Designing a minibinder against a Bacillaceae sigma factor

The binder covered a helical surface of a Bacillaceae sigma factor, where aliphatic and aromatic side chains lay among charged and polar ones. All structures and binding effects described here were computed, and none was measured.

Target sequence: MKGPNHKLIQKAIKGNKKAFEQLIMKHHEQMYRTAFLYVRNKEDALDIVQEATYQALVSIHTLKNPEYFMTWFTKIIIRCSGQVIEKRKMLCR

Starting binder, 87 residues: MSEVRRILRRELRKARREARRKKSGGRLSRDTALKIFKASARFVVKVAIAAVDDGLPTKDDVREEIRKKRREFIRGVEEIIRERRRR

Folding the sequences together gives this model.
């Protein structure tokens, strides 16, 4: 069954920048909450959301099935969270 | 980077207008944080689109400059909200 975002996600996959912007704005609160759960730091969570937005924009065209968008995007946020955590460990050397 | 500054100015004007219309609830820190994060997300996605339109994904030095501008934007929004709470 297609969700209400299916058309919007399809447009974003095909390169429609306005569709991508709308998709991000629809989910921005969840993006931040997910990042904050990992880093517990406002500035780091905002850095993660910024990085995840860039990563999503340049790679959304590779998403084969719009129904997996939320899982796919959540994985990007988690990966960016790990990168921020790992970067902080390297700076403490 | 002139495009990033233009986006910063435009989004700050939007945040100022939104803060003027919504006077009630200025003491609620949750509402304040949500407004800041919403404005930050809009700023970030518009800047990301502009960077991709100019070419390949941004490099570390461009990302750091955008992070700096994002921090300036958030500080500006916080100041707007703080000024309204004083009144």
């Amino acid at each position: 069954m297609k969700g209400p975002n299916h058309k919007l996600i399809q447009k974003a996959i095909k390169g429609n920048k306005k569709a991508f912007e709308q998709l991000i704005m629809k989910h921005h609160e969840q993006m931040y909450r997910t990042a904050f759960l990992y880093v517990r730091n406002k500035e780091d969570a905002l850095d993660i959301v910024q990085e995840a937005t860039y990563q999503a924009l340049v790679s959304i065209h590779t998403l084969k099935n719009p129904e997996y968008f939320m899982t796919w995007f959540t994985k990007i946020i988690i990966r960016c969270s790990g990168q921020v955590i790992e970067k902080r460990k390297m700076l403490c050397r | 980077m002139s495009e990033v500054r233009r986006i910063l100015r435009r989004e700050l004007r939007k945040a100022r207008r939104e803060a003027r219309r919504k006077k009630s609830g200025g003491r609620l820190s949750r509402d304040t944080a949500l407004k800041i994060f919403k404005a930050s997300a809009r700023f970030v996605v518009k800047v990301a689109i502009a960077a991709v339109d100019d070419g390949l994904p941004t490099k570390d030095d461009v990302r750091e400059e955008i992070r700096k501008k994002r921090r300036e934007f958030i500080r500006g929004v916080e100041e707007i909200i703080r000024e309204r709470r004083r009144r």

The binder met this surface mainly through its second and third helices. Each candidate was made by mutating the best design so far, and its mutations were kept only if it improved on that design.

Candidate 1. R17E reversed a charge in the binder's first helix, where Arg17 had no steady contact with the target. The candidate was predicted to roughly match the starting design. Glu17 also made no lasting contact, which probably explained the indifference to charge.

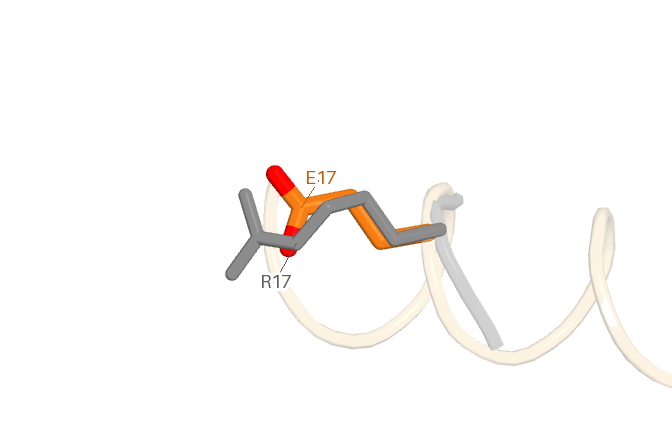
R17E, with no target residue near enough to draw; close-ups show the old side chain in gray, the new one in orange and target residues in blue. Here and below, any dashes link polar atoms that lie close in one sampled model; the description keeps to bonds found in a majority of the models.

Candidate 2. R30E, I49F and R63W came together. Binder Arg30 had no stable partner, Ile49 rested on target Lys17, and Arg63 formed a salt bridge with target Glu51 and a backbone hydrogen bond with Gln50. The mutations were predicted to destabilize the complex. The binder could not be placed reliably, so any of the three might have been responsible.

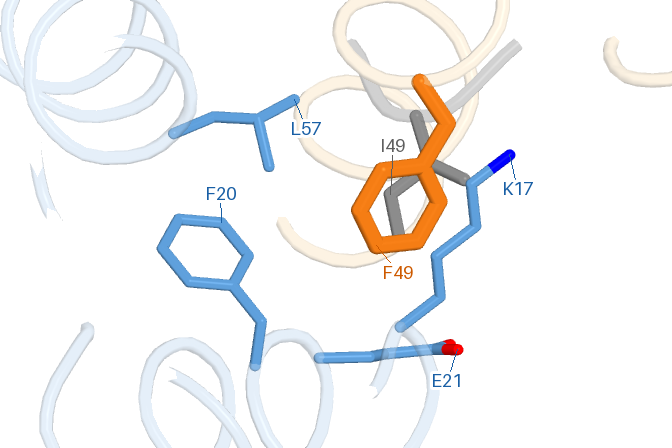
I49F beside target Lys17, Phe20, Glu21 and Leu57.

Candidate 3. R42F replaced a second-helix arginine that lay against target Met25. The modelled interface bound far worse, and no dependable arrangement emerged. Although phenylalanine often suits methionine, a rigid, uncharged ring may have been a poor substitute for flexible arginine so near target Glu21.

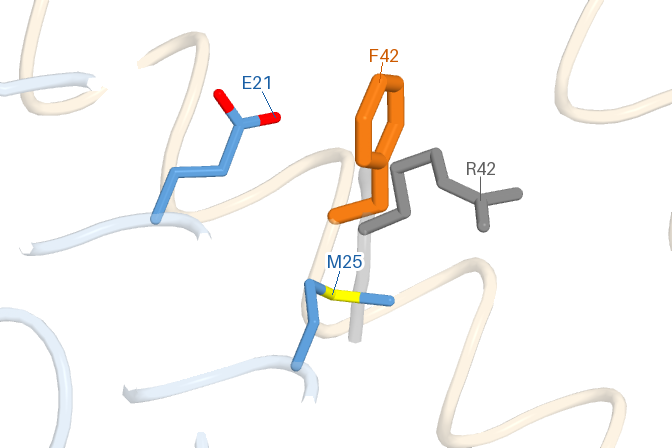
R42F beside target Glu21 and Met25.

Candidate 4. A48T, R70H and E78Y were combined. Binder Ala48 touched target Tyr54, and Glu78 paired with target Lys42. Arg70 formed salt bridges with target Glu43 and Asp47, hydrogen-bonded to Gln50 and leaned on Leu46. Predicted affinity fell. Thr48 added a contact with target Leu57, but His70 kept only Leu46 and Tyr78 had no steady partner. Binder Phe37 and Arg67 lost contacts too. The missing charge pairs plausibly outweighed the gains.

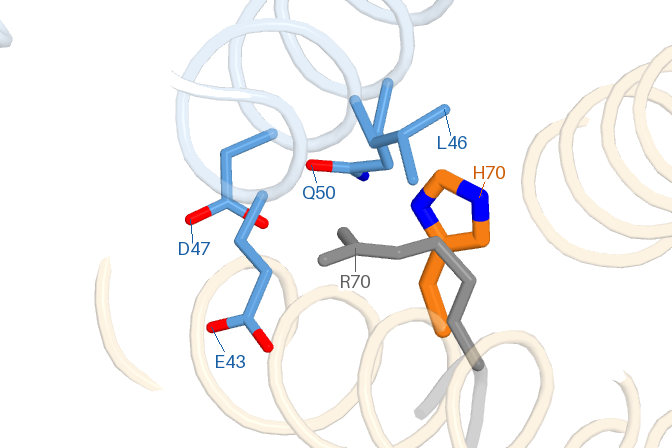
R70H among target Glu43, Leu46, Asp47 and Gln50.

Candidate 5. R30Y, R70Y and I74D changed the binder's noncontacting Arg30, the well-connected Arg70, and Ile74, which grazed target Leu46. The candidate fell far short of the best design so far in predicted binding, and its placement was uncertain. Removing a positive charge and adding a negative one near target Glu43 and Asp47 was a possible cause.

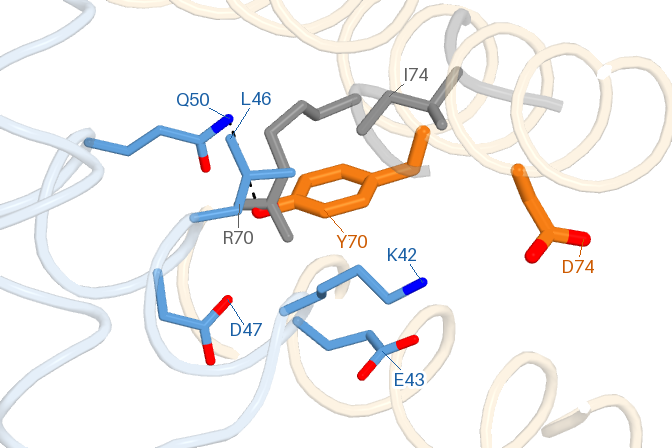
R70Y and I74D near target Lys42, Glu43, Leu46, Asp47 and Gln50.

Candidate 6. P57S altered a binder loop proline that made no persistent target contact. The computed stability of the complex was essentially unchanged. Ser57 touched target Tyr54, and binder Arg75 replaced Arg71 in pairing with target Glu43. A small contact and an exchanged salt bridge apparently added little.

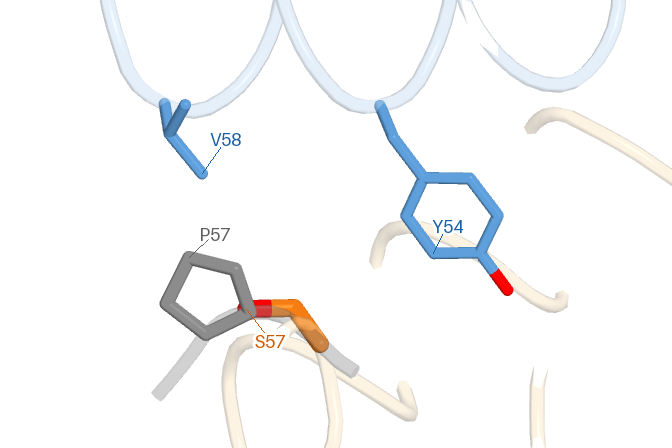
P57S near target Tyr54 and Val58.

Candidate 7. S40K, R63Y and I66V were introduced together. Binder Ser40 and Ile66 only brushed target Leu46 and Gln50, respectively, while Arg63 held Gln50 and Glu51. The interface was predicted to bind worse, and no reliable complex was obtained. Tyrosine could not reproduce the salt bridge to target Glu51, although the other mutations might also have contributed.

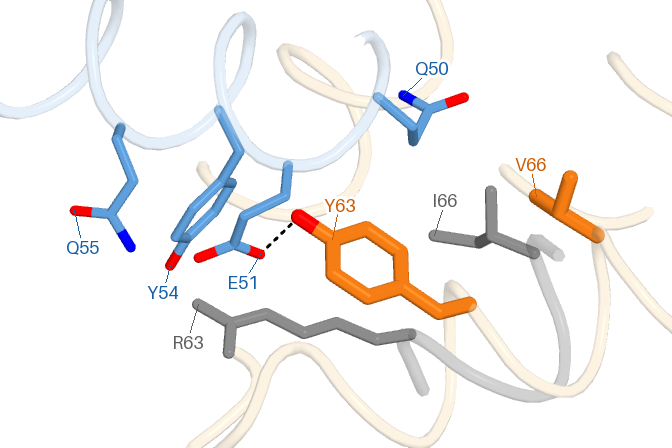
R63Y and I66V near target Gln50, Glu51, Tyr54 and Gln55.

Candidate 8. V45A, R63Y and R67Q shortened a valine and removed two charges. Binder Val45 nestled against target Phe20, Glu21, Ile24 and Thr53, while Arg63 and Arg67 paired with target Glu51 and Asp47, respectively. Expected affinity declined, and the binder's position was left unresolved. Reduced packing and lost charge pairing were both plausible causes.

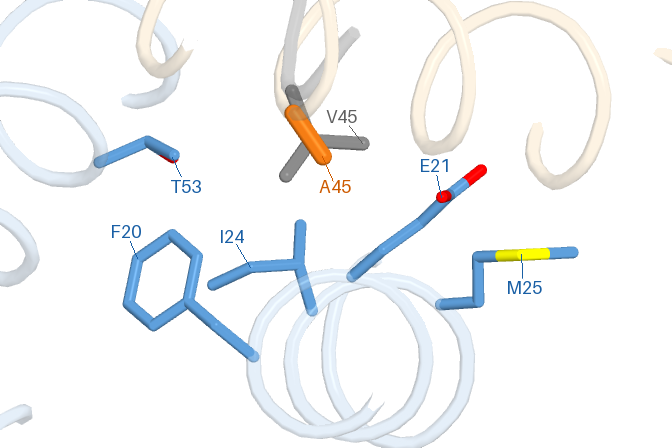
V45A among target Phe20, Glu21, Ile24, Met25 and Thr53.

Candidate 9. R30S, R42Y and I66L replaced the binder's noncontacting Arg30, Arg42 on target Met25, and Ile66 at the fringe of target Gln50. In the prediction, the candidate greatly underperformed the best design so far and had no trustworthy placement. The resemblance to R42F suggested that an aromatic ring at binder position 42 was again the difficulty.

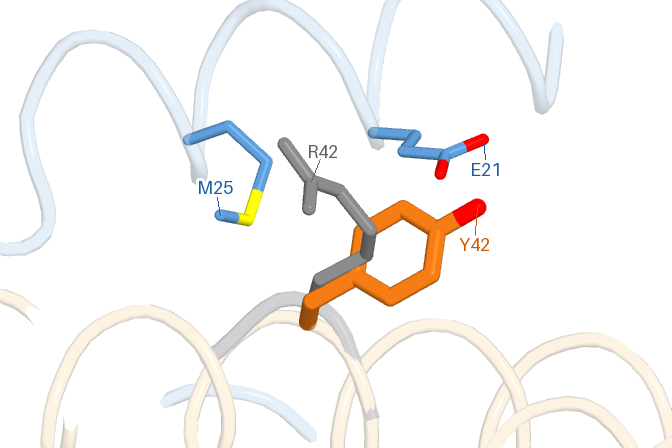
R42Y beside target Glu21 and Met25.

Candidate 10. A33T, L34M and A48L all lay in the second helix. Binder Ala33 had no regular partner, Leu34 touched target Glu29, and Ala48 touched target Tyr54. The set was predicted to stabilize the complex and became the best design so far. Thr33 made no steady contact, but Met34 reached target Tyr32 as well as Glu29. Leu48 spanned target Tyr54 and Thr53, while binder Val44 and Val45 lost touch with Thr53. Binder Arg67 also gained a salt bridge to target Glu51. Longer nonpolar side chains probably fitted the surface better, though no mutation could be credited separately.

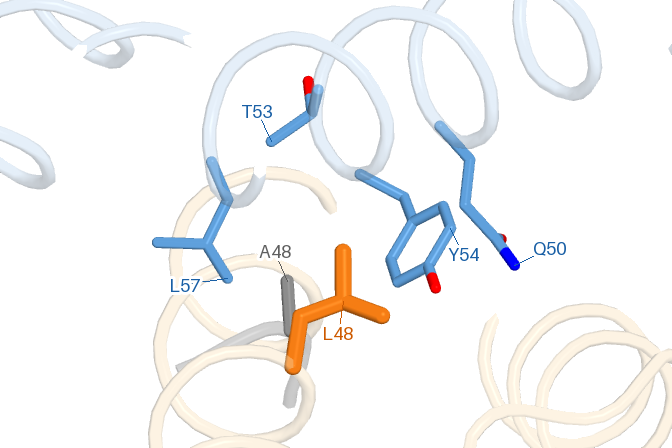
A48L among target Gln50, Thr53, Tyr54 and Leu57.

Candidate 11. I36V trimmed a second-helix residue with no consistent target contact. The modelled interface bound about as well as before. Val36 likewise stayed clear of the target, and new salt bridges from binder Arg70 and Arg71 to target Glu43 brought no evident benefit.

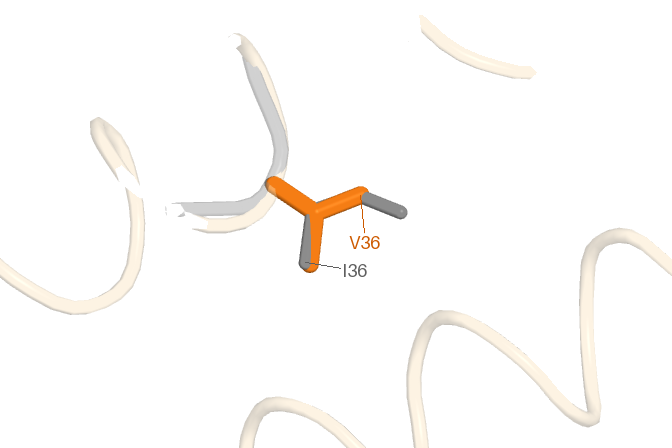
I36V, with no target residue close enough to show.

Candidate 12. V44T, V45F and R70E altered three contacts. Binder Val44 lay on target Gln50, Val45 on Phe20, Glu21 and Ile24, and Arg70 engaged Leu46, Asp47 and Gln50. Predicted affinity dropped sharply, with no credible binding arrangement. Glu70 might have repelled target Asp47, and Phe45 might have crowded a site that had accommodated valine.

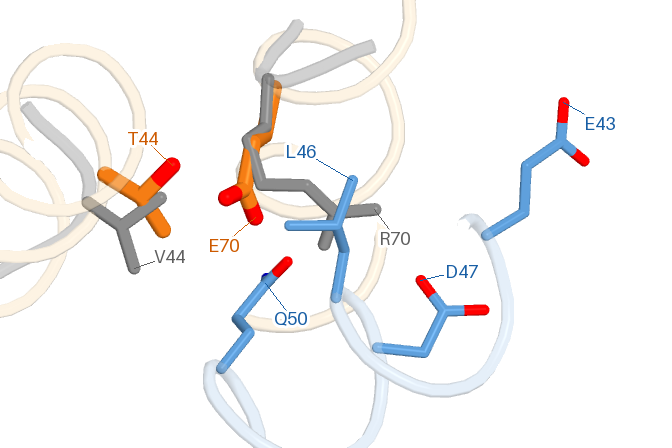
R70E and V44T near target Glu43, Leu46, Asp47 and Gln50.

Candidate 13. I49A shortened the binder side chain that now spanned target Lys17 and Leu57. Its computed binding was far below that of the best design so far. Ala49 retained only Lys17, and the binder shifted. Its first helix reached target Glu51 and Tyr54, while Ala41, Leu48 and Val52 lost target His28, Thr53 and Leu57, respectively. The bulk of isoleucine had probably helped seat the second helix.

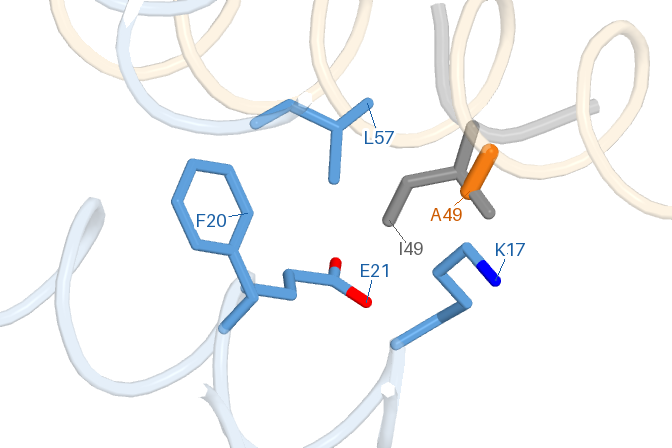
I49A among target Lys17, Phe20, Glu21 and Leu57.

Candidate 14. T58L replaced a binder loop threonine that lay against target Tyr54 and hydrogen-bonded to it. The mutation stabilized the modelled complex and was carried forward. Leu58 gave up the hydrogen bond but stayed on the tyrosine. Covering the ring with a larger nonpolar group was apparently worth more than a polar bond that water could also supply.

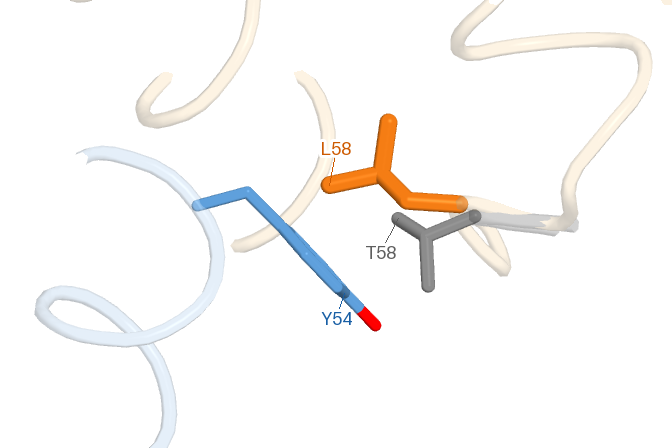
T58L beside target Tyr54.

Candidate 15. A41L enlarged a second-helix alanine that touched target His28. The interface was predicted to bind much as before. Leu41 reached target Ile24, Met25, His28 and Val49, and binder Met34 also met His28. The site evidently had room, but the added contacts did not translate into a predicted gain.

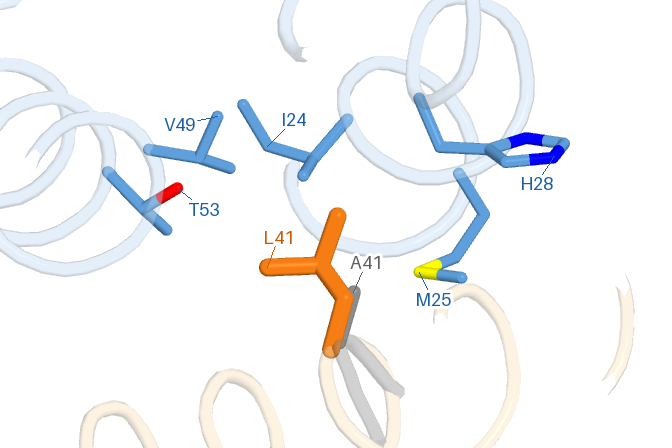
A41L among target Ile24, Met25, His28, Val49 and Thr53.

Candidate 16. L8F changed a first-helix leucine that had no sustained contact with the target. Predicted affinity improved, and this became the best design so far. Phe8 had no such contact either, so the interface offered no explanation. Better packing within the binder was one untested possibility.

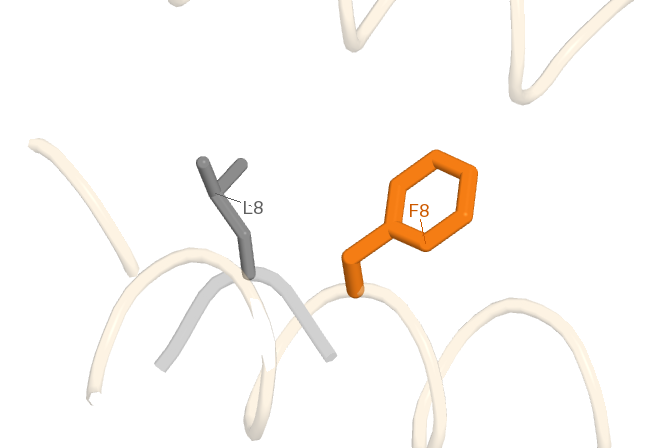
L8F, with the old binder superimposed on the new pose and no target residue near enough to draw.

Candidate 17. I49L exchanged the binder isoleucine on target Lys17 and Leu57 for its isomer. The candidate was expected to bind about as well as the best design so far. Leu49 kept both contacts and added a backbone hydrogen bond with target Lys17. Taken with I49A, this suggested that aliphatic bulk mattered more than the position of the branch.

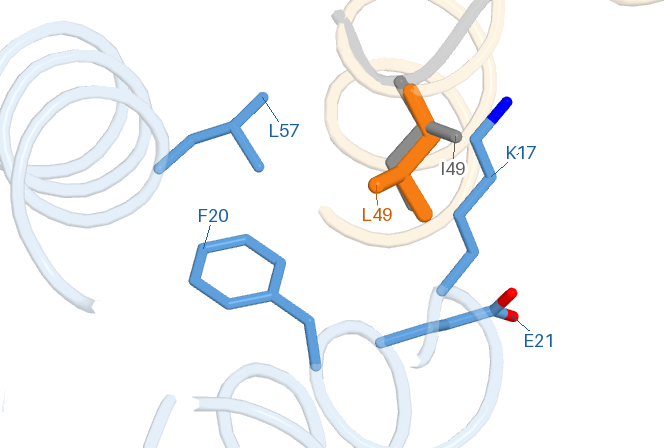
I49L beside target Lys17, Phe20, Glu21 and Leu57.

Candidate 18. I36V, I49L and K59D were combined. Binder Ile49 touched target Lys17 and Leu57, whereas Ile36 and the loop residue Lys59 had no steady partners. The set destabilized the predicted complex. Leu49 kept its contacts, and Val36 and Asp59 made none. Despite some added packing nearby, binder Arg42 lost a salt bridge it had acquired with target Glu21, and Val52 left target Leu57. Because the first two mutations had each been neutral alone, suspicion fell on K59D or on the combination.

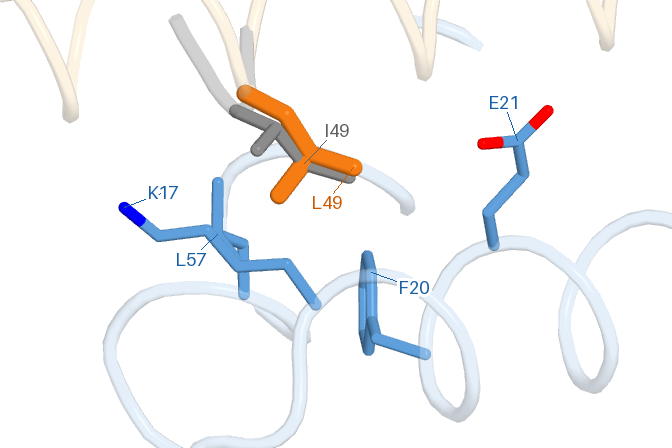
I49L in this combination, near target Lys17, Phe20, Glu21 and Leu57.

Candidate 19. K38I, R42N and R70Y removed three positive charges. Binder Lys38 and Arg42 lay on target Met25, with Arg42 also pairing with Glu21, while Arg70 engaged target Glu43, Leu46, Asp47 and Gln50. The interface was computed to bind far worse. Ile38 moved to target His28, Asn42 kept Met25, and Tyr70 remained against Leu46 and Gln50. The salt bridges of both arginines were gone, and the remaining packing probably could not compensate.

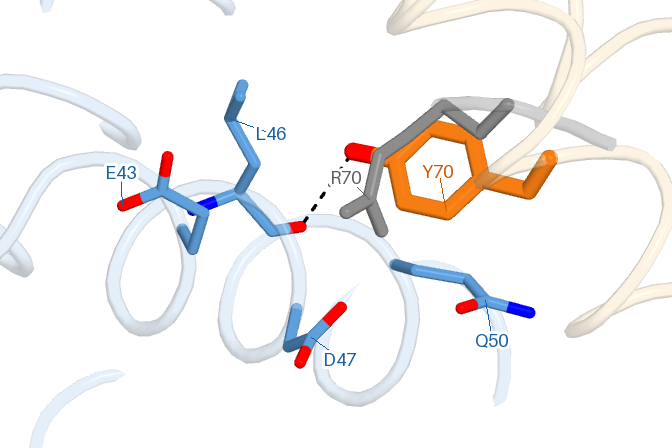
R70Y among target Glu43, Leu46, Asp47 and Gln50.

The best design overall was candidate 16, which carried L8F, A33T, L34M, A48L and T58L. It was predicted to bind far better than the starting design, with a confidently modelled interface.

Final sequence: MSEVRRIFRRELRKARREARRKKSGGRLSRDTTMKIFKASARFVVKVLIAAVDDGLPLKDDVREEIRKKRREFIRGVEEIIRERRRR

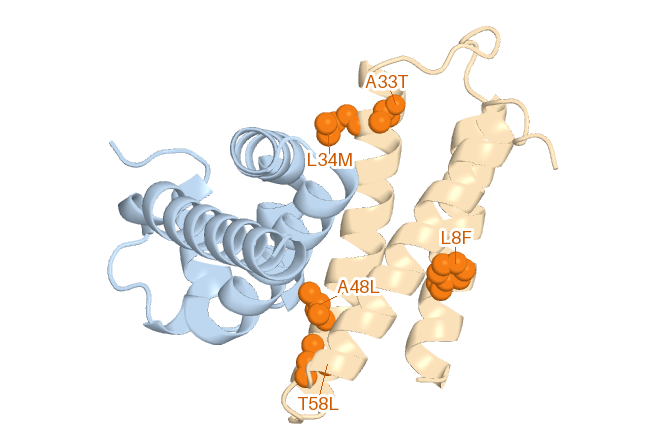
The final complex, with the target in pale blue, the binder in pale orange and side chains that differ from the start as orange spheres.

For this target, the predictions favored a nonpolar strip on the binder's second helix and the adjoining loop. Binder Met34 and Phe37 covered target Tyr32, Val45 sat against target Phe20 and Ile24, and Leu48 and Leu58 covered target Tyr54. Binder position 49 called for isoleucine or leucine to reach target Leu57, while position 41 accepted alanine or leucine. Phe8 was also favored, for reasons the contacts did not reveal.

Around this strip, the predictions favored long, positively charged side chains facing the target's acids: binder Arg42 and Lys46 at Glu21, Arg63 and Arg67 at Glu51, and Arg70 and Arg71 at Glu43 and Asp47. They argued most directly against an aromatic ring at binder position 42 and alanine at 49. Replacing binder Val45, Arg63 or Arg70 also appeared best avoided, although those positions were changed only alongside others.